Antibody variants against an SRPBCC family protein

The target was an SRPBCC family protein: MSTRVQKSAILNENIDKVWNVLRNFDFPSKIFPVIESSIIEGDSTPTTVGAIRVLKWKTGETNKQRLLELSDLSHKIIYELIESEQTAEVTAYISTIKLIRITESNQTLLTWESEFSADVKKDLINFESKSVSLNLQDLQKFFSK

The starting antibody Fv, with its heavy (H:) and light (L:) chains each numbered sequentially: VH: QVQLQESGPGLVKPSETLSLTCTVSGFDIRYDALHWVRQAPGKGLEWLGVIYGSEITFYNTPFTSRLTISVDTSKNQFSLKLSSVTAADTAVYYCARSLKRALQHWGQGTLVTVSS VL: EIVLTQSPDFQSVTPKEKVTITCRASQSVSKYLHWYQQKPDQSPKLLIKHASTLESGIPSRFSGSGSGTDFTLTINSLEAEDAATYYCQQSYGFVSTFGQGTKLEIK

The predicted pose of the binder on its target:
Amino acid sequence: MSTRVQKSAILNENIDKVWNVLRNFDFPSKIFPVIESSIIEGDSTPTTVGAIRVLKWKTGETNKQRLLELSDLSHKIIYELIESEQTAEVTAYISTIKLIRITESNQTLLTWESEFSADVKKDLINFESKSVSLNLQDLQKFFSK
Amino acid sequence: QVQLQESGPGLVKPSETLSLTCTVSGFDIRYDALHWVRQAPGKGLEWLGVIYGSEITFYNTPFTSRLTISVDTSKNQFSLKLSSVTAADTAVYYCARSLKRALQHWGQGTLVTVSS
Amino acid sequence: EIVLTQSPDFQSVTPKEKVTITCRASQSVSKYLHWYQQKPDQSPKLLIKHASTLESGIPSRFSGSGSGTDFTLTINSLEAEDAATYYCQQSYGFVSTFGQGTKLEIK
Repeated sequence: MSTRVQKSAILNENIDKVWNVLRNFDFPSKIFPVIESSIIEGDSTPTTVGAIRVLKWKTGETNKQRLLELSDLSHKIIYELIESEQTAEVTAYISTIKLIRITESNQTLLTWESEFSADVKKDLINFESKSVSLNLQDLQKFFSK
Repeated sequence: QVQLQESGPGLVKPSETLSLTCTVSGFDIRYDALHWVRQAPGKGLEWLGVIYGSEITFYNTPFTSRLTISVDTSKNQFSLKLSSVTAADTAVYYCARSLKRALQHWGQGTLVTVSS
Repeated sequence: EIVLTQSPDFQSVTPKEKVTITCRASQSVSKYLHWYQQKPDQSPKLLIKHASTLESGIPSRFSGSGSGTDFTLTINSLEAEDAATYYCQQSYGFVSTFGQGTKLEIK
């Protein structure tokens, strides 16, 4: 069983416009209907490496995630889970979102990858895999202009 | 005010499929955590399953081969289908909505009897 | 499967007394343990969520404690209306379970 989820989607929008939205670490509430709020904790900005976002789902659960890397050159963010009401049983979880320009159509390839610690349970991997797929559909809808 | 109400036939024949609907008012259920729980006469509560975000399901282990939970967002309803029923499936069936993993809102319950 | 075992199965209690009901999990459920009250012919009602948080509208005579595997529901001055069956529920993972129930009666 893989402790890794990796998915991708083509967004019908140029990479600069996609990145201008996604480089702001509080972006999830703007794009994902399942997210009730996305708030940067404390005095950090949405582009500060080390910023913590507090996500609240419409189901009431919250988690906190820390921004580990933001690269404007590579169009990449890396973040880690630090607290979760959804998945209390996992010790470590790191996610990477990366954009690649599709030059011939001026579209954007988005890759979304999550890696769990070895103590992760199958149900959580399954939940994440399906959640990422739904999030990619929401991204495609948001950028279909 | 949030309200949940179960509906469906009160009598189901053995070997057939038990089908129930929970109608929700007071909020849009598309992105909620929605559960089915049952209680056989004189017995305790038995958790059956949950659906998250209209798509992601988890079922109690004995029911994984027989149970289907689904959402109809156009009607603000979610459903239970339990196949190949026997007399052991006679129970009051409750729908419920969880917040922060606790079952905060419950329907009134509906009795389903499995009998020939 | 996470099994929840409640104790006692049944208790007859005098009004104004303190009542304690326990719930033991077969493995740790952290704080994801909830308590429900069910009166005859009624739906269950959430009393305590996340081991110790009192649900809005529930009288302060109800309290919960514990973490991990051992949990307690306490009624600090029993009233006649508290005659009911009480259930614990774990929601630690995605698959939930209930305890077998504890029936309280008033003497």

All structures and effects on binding described here were predicted by computer, and none was measured.

The first variant changed H:Ile56 to Val in CDR-H2, and predicted affinity fell. Isoleucine had rested against target Phe127, Lys130 and Leu134, along one face of a helix. Valine, one carbon smaller, kept the first two contacts but no longer reached Leu134. A new contact between H:Ser54 and target Lys130 apparently did not make up for the lost hydrophobic packing. The starting design remained the running best.

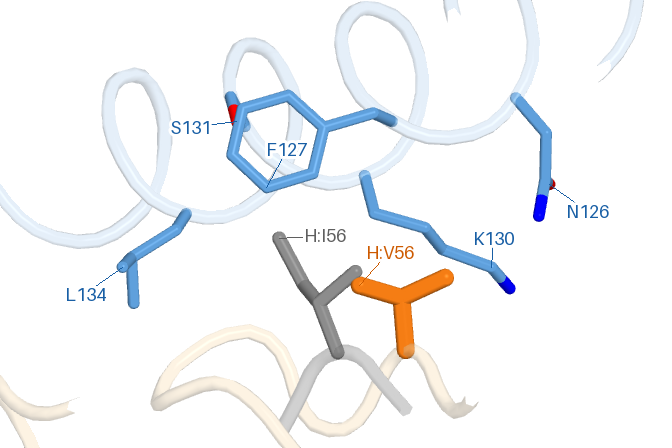
H:Ile56 to Val beside target Phe127, Lys130 and Leu134, with the old side chain in gray, the new one in orange and target residues in blue. In every panel, a dashed line is a polar contact in that particular model; the discussion ignores those that don't recur across predictions.

Changing H:Lys100 to Arg in CDR-H3 left predicted binding about the same. Both residues made a backbone-to-backbone hydrogen bond with target Thr59, lay against target Gly60 and formed a salt bridge with target Glu85. The larger guanidinium group preserved the positive charge but found no additional partner, and lysine was retained.

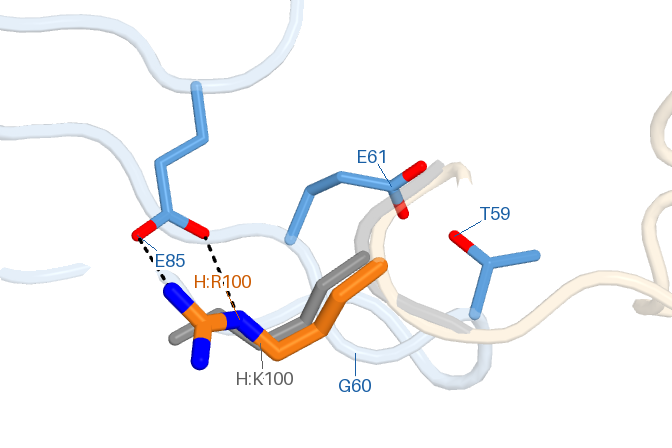
H:Lys100 to Arg with target Thr59, Gly60, Glu61 and Glu85.

The substitution of H:Asp32 to Ala in CDR-H1 was predicted to strengthen binding. Aspartate had only grazed target Lys58 and Thr59, and alanine grazed Thr59 alone. Elsewhere, L:Tyr32 came into contact with target Glu85. These small changes do not clearly explain the gain. One possibility is that the carboxylate had been partly shielded from water without a salt bridge to repay that cost, a penalty that a methyl group avoids. This variant became the running best.

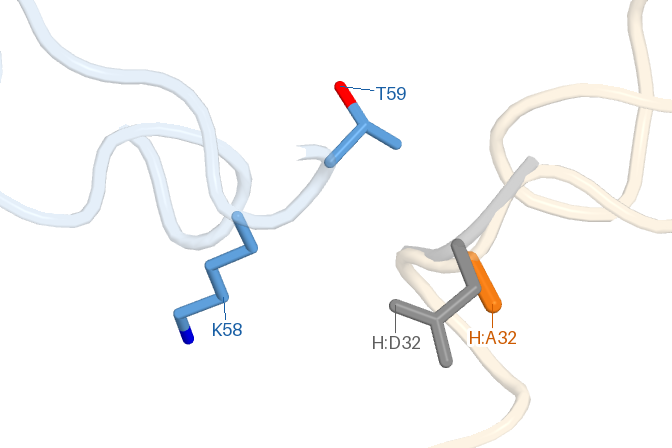
H:Asp32 to Ala with target Lys58 and Thr59.

The next variant combined H:Arg101 to Lys in CDR-H3 with L:Lys31 to Arg in CDR-L1, and predicted affinity rose. H:Lys101 kept the arginine's hydrogen bonds to the backbone of target Glu85 and Gln86, while its packing shifted from target Gln86 to Glu61. L:Arg31 formed a salt bridge with target Glu85, which the lysine had only brushed, and H:Ala33 settled against target Thr59. Both new side chains thus placed positive charge near acidic residues, although their separate contributions could not be told apart. Both were carried into the running best.

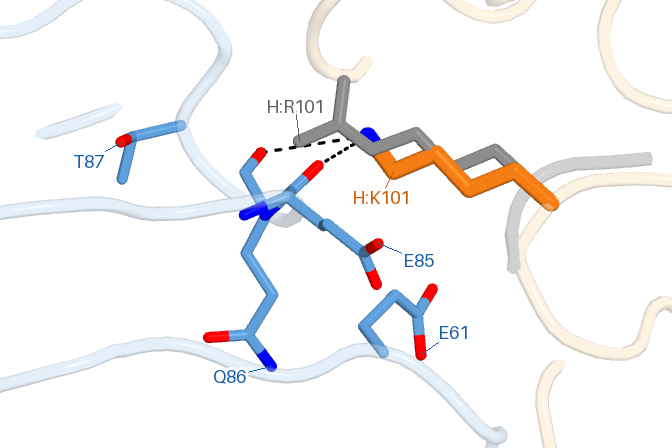
H:Arg101 to Lys with target Glu61, Glu85, Gln86 and Thr87.

With H:Gly53 changed to Asn in CDR-H2, the antibody was predicted to bind better. Glycine had made no lasting contact with the target, whereas asparagine reached Val34 in a target loop. Filling that space with a modest side chain was a plausible source of the gain. The salt bridge between L:Arg31 and target Glu85 disappeared at the same time, which suggested that it was not essential. H:Asn53 joined the running best.

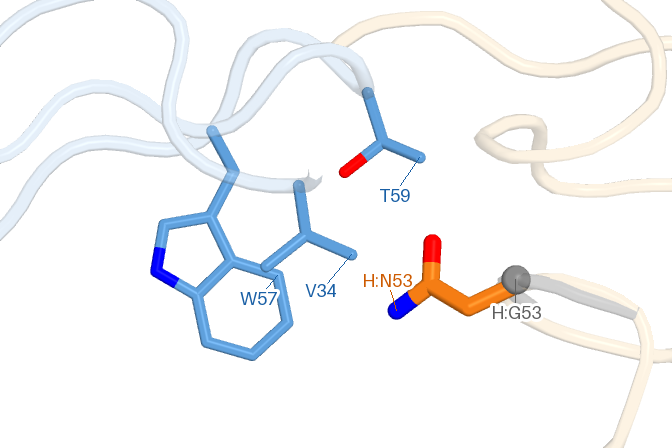
H:Gly53 to Asn with target Val34, Trp57 and Thr59.

Pairing H:Asn53 to Tyr with H:Phe58 to Asn, both in CDR-H2, was predicted to weaken binding. Tyrosine kept the contact with target Val34, extended to target Trp57 and Thr59, and hydrogen-bonded to target Thr59 and Gln86. However, H:Phe58 had covered target Asp123 and Phe127, and the asparagine replacing it engaged neither. L:Tyr32 also lost a hydrogen bond to the backbone of target Glu85. The loss of aromatic packing against the helix may have outweighed the new contacts, but neither substitution was tested alone, so tyrosine could also have been a poor fit. Neither was kept.

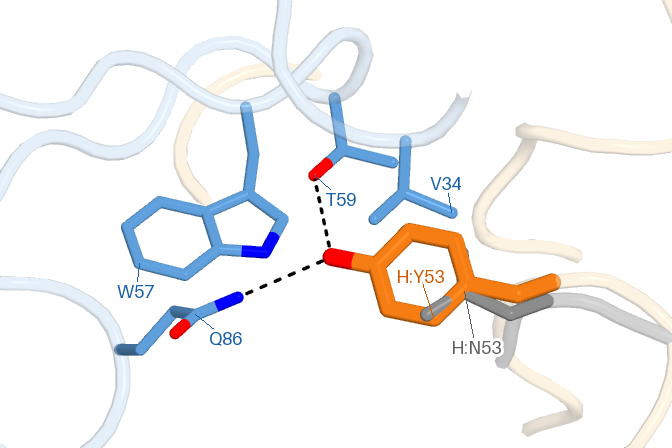
H:Asn53 to Tyr with target Val34, Trp57, Thr59 and Gln86.

A variant carrying H:Lys101 to Gln and, in CDR-L3, L:Tyr92 to Met showed little change in predicted affinity. In the running best, the lysine lay against target Glu61 and Gln86. Glutamine touched target Glu61 and Thr87 and hydrogen-bonded to Glu61 and the backbone of Glu85. Methionine preserved the tyrosine's contact with target Glu89, but lost both its packing against target Ala88 and its hydrogen bond to that residue's backbone. Gains and losses may have cancelled, or both may have been small. The running best was unchanged.

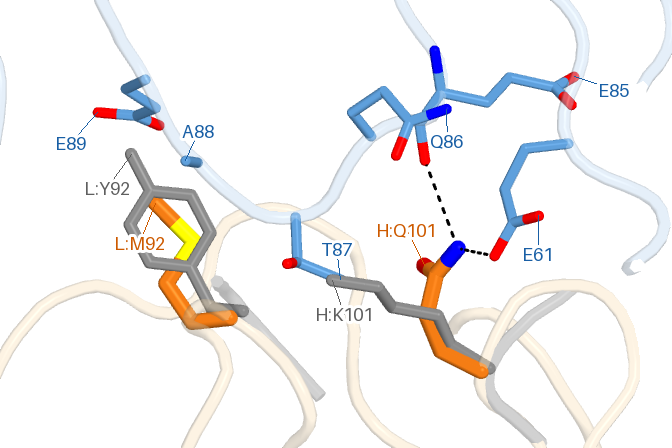
H:Lys101 to Gln and L:Tyr92 to Met with target Glu61 and the loop from Glu85 to Glu89.

Changing L:Phe94 to Tyr in CDR-L3 made no appreciable difference to predicted binding. Either ring sat against target Asp123, Leu124 and Phe127, and the added hydroxyl gained no hydrogen bond to the target. The contact between H:Ala33 and target Thr59 was lost without evident cost. Phenylalanine stayed in the running best.

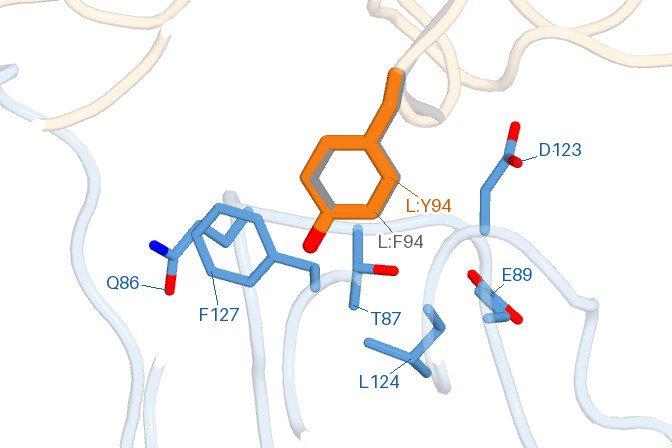
L:Phe94 to Tyr with target residues including Asp123, Leu124 and Phe127.

At the same position, L:Phe94 to Trp was predicted to bind about as well as the running best. The larger indole kept all three helix contacts and also reached target Gln86 and Thr87. Around it, H:Tyr52 left target Phe127 to touch target Thr59 and hydrogen-bond to target Glu61. L:Arg31 regained its salt bridge with target Glu85, while L:Tyr32 lost its hydrogen bond to that residue's backbone. The site seemed to accommodate a larger ring by trading contacts, and tryptophan was not adopted.

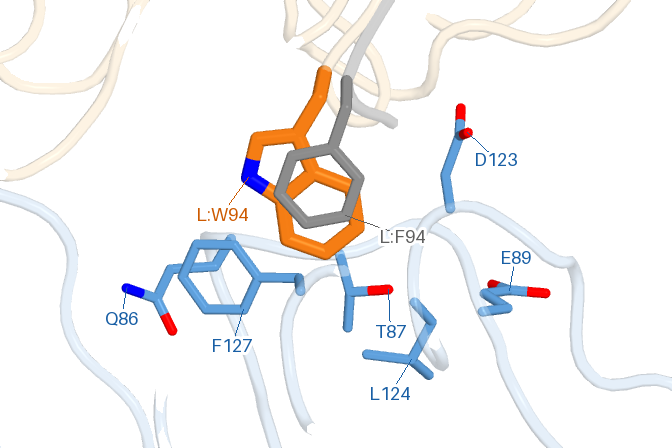
L:Phe94 to Trp with target Gln86, Thr87, Asp123, Leu124 and Phe127.

Predicted affinity held level when H:Thr57 to Asp in CDR-H2 was combined with H:Lys100 to Gln. Threonine had had no stable partner on the target, whereas aspartate formed a salt bridge with target Lys130. Glutamine kept the backbone hydrogen bond with target Thr59 and the contact with Gly60, but replaced the salt bridge to target Glu85 with a hydrogen bond. In addition, H:Ile56 reached target Ser131 and L:Arg31 paired with target Glu85. The new salt bridges may have offset the lost one, so this variant did not establish that the charge on H:Lys100 was dispensable. Neither substitution was carried forward.

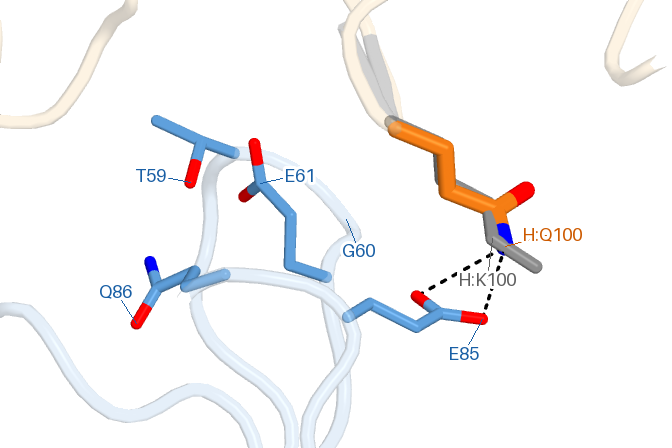
H:Lys100 to Gln with target Thr59, Gly60, Glu61, Glu85 and Gln86.

The substitution of H:Ser98 to Thr in CDR-H3 was predicted to be roughly neutral. Both residues made only glancing contact with target Thr59, so the extra methyl group had little to engage. H:Ala33 lost its contact with target Thr59, and H:Asn53 lost its contact with target Val34. The latter loss cast some doubt on packing against Val34 as the whole explanation for the asparagine's earlier benefit. Serine was retained.

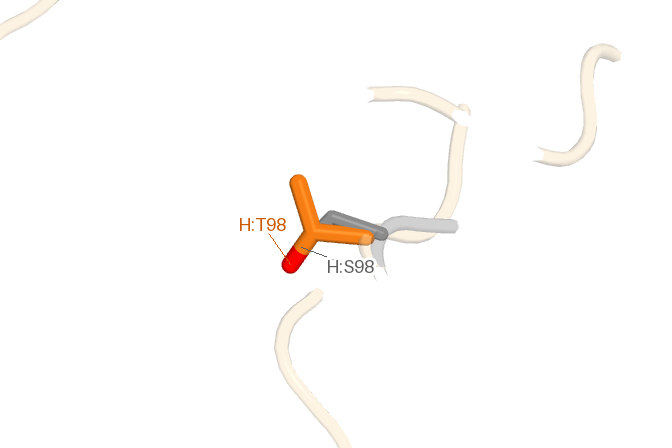
H:Ser98 to Thr, with no target residue near enough to be drawn.

Next door, H:Leu99 to Gln left predicted affinity essentially where it had been. Each side chain leaned on target Thr59, although L:Tyr32 lost its hydrogen bond to the backbone of target Glu85 in the variant. Since a polar residue of similar size served as well as leucine, this contact probably depended little on hydrophobicity. The running best kept leucine.

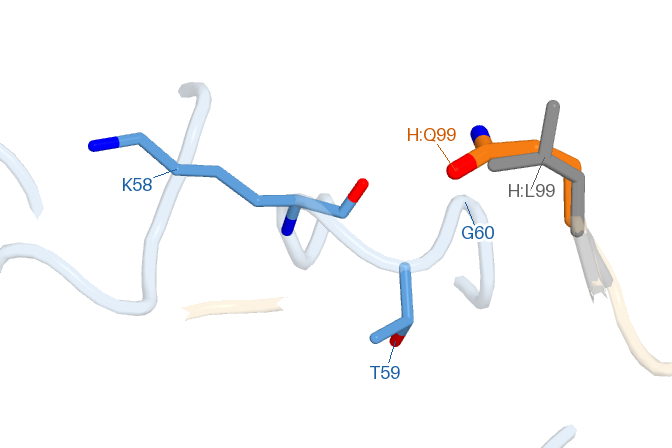
H:Leu99 to Gln with target Lys58, Thr59 and Gly60.

Two substitutions in CDR-L1, L:Arg31 to Ser and L:Tyr32 to Thr, together had little effect on predicted binding. The arginine had no persistent target contact in the running best, and serine made none either. Tyrosine had lain against target Glu85 and hydrogen-bonded to its backbone, and threonine lost both interactions. These side chains therefore appeared to contribute little in this setting. The pair was not adopted.

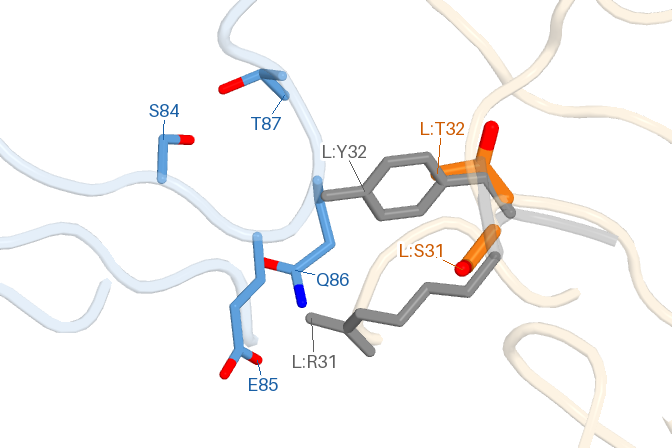
L:Arg31 to Ser and L:Tyr32 to Thr with target Ser84, Glu85, Gln86 and Thr87.

With L:Phe94 changed to Thr, the antibody was predicted to bind worse. Phenylalanine had spanned target Asp123, Leu124 and Phe127, but threonine reached only Leu124. H:Tyr52 also lost contact with target Phe127, and L:Tyr32 lost its hydrogen bond to the backbone of target Glu85. Both of those secondary losses had occurred with tryptophan at no net cost, so the likelier cause was the missing ring: all three aromatic residues covered this stretch of helix, and the small polar one could not. Phenylalanine was kept.

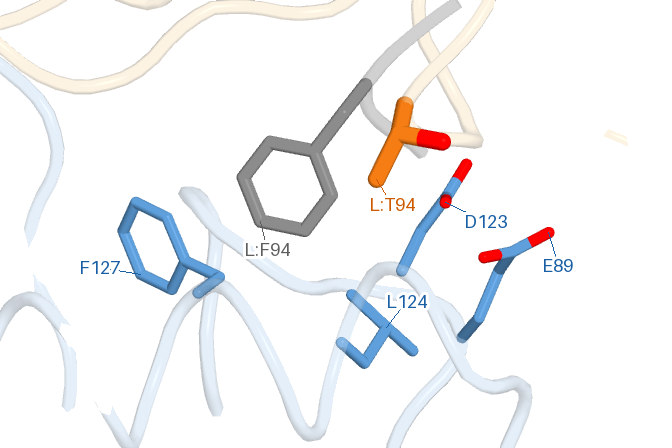
L:Phe94 to Thr with target Glu89, Asp123, Leu124 and Phe127.

The best design overall carried H:Asp32 to Ala, H:Gly53 to Asn, H:Arg101 to Lys and L:Lys31 to Arg. It was predicted to bind far better than the starting antibody, and its interface was modelled with confidence.

Its sequence: VH: QVQLQESGPGLVKPSETLSLTCTVSGFDIRYAALHWVRQAPGKGLEWLGVIYNSEITFYNTPFTSRLTISVDTSKNQFSLKLSSVTAADTAVYYCARSLKKALQHWGQGTLVTVSS VL: EIVLTQSPDFQSVTPKEKVTITCRASQSVSRYLHWYQQKPDQSPKLLIKHASTLESGIPSRFSGSGSGTDFTLTINSLEAEDAATYYCQQSYGFVSTFGQGTKLEIK

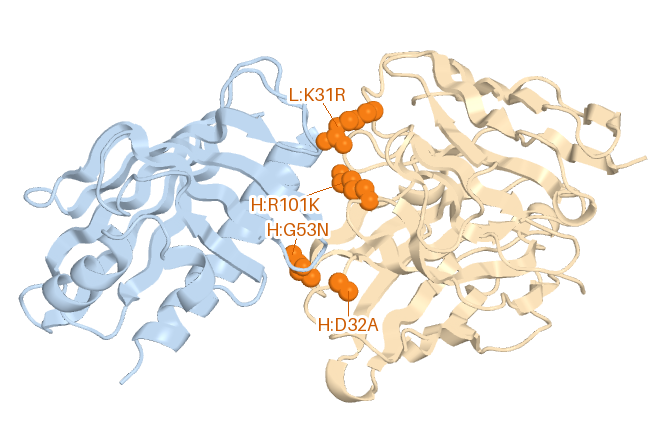
The whole final complex, with the target in pale blue, the antibody in pale orange and the side chains that differ from the start as orange spheres.

Taken together, the predictions favored a binder that covered the target helix from Asp123 to Leu134 with large hydrophobic side chains. H:Tyr52, H:Ile56, H:Phe58 and L:Phe94 all converged on target Phe127. At L:94 phenylalanine, tyrosine and tryptophan served about equally, and at H:56 isoleucine was preferred to valine. A ring at H:58 also seemed worth keeping, although its removal was examined only alongside another substitution.

Around target Thr59 to Glu61 and Glu85 to Glu89, the modelled interface was more polar and more forgiving. H:100 supplied a backbone hydrogen bond to target Thr59 and a long side chain, lysine or arginine, that paired with target Glu85. Lysine at H:101 was part of a favorable pair of substitutions, and glutamine was tolerated at either position within a pair. L:Tyr92 and L:Gly93 added hydrogen bonds at target Ala88 and Glu89, respectively. Near target Val34, Lys58 and Thr59, the predictions preferred a small neutral alanine to aspartate at H:32, and asparagine to glycine at H:53.

What the predictions argued against was trimming the side chains that faced the helix, a feature shared by every variant whose predicted affinity fell. Extra bulk or additional contacts did not, by themselves, reliably raise it.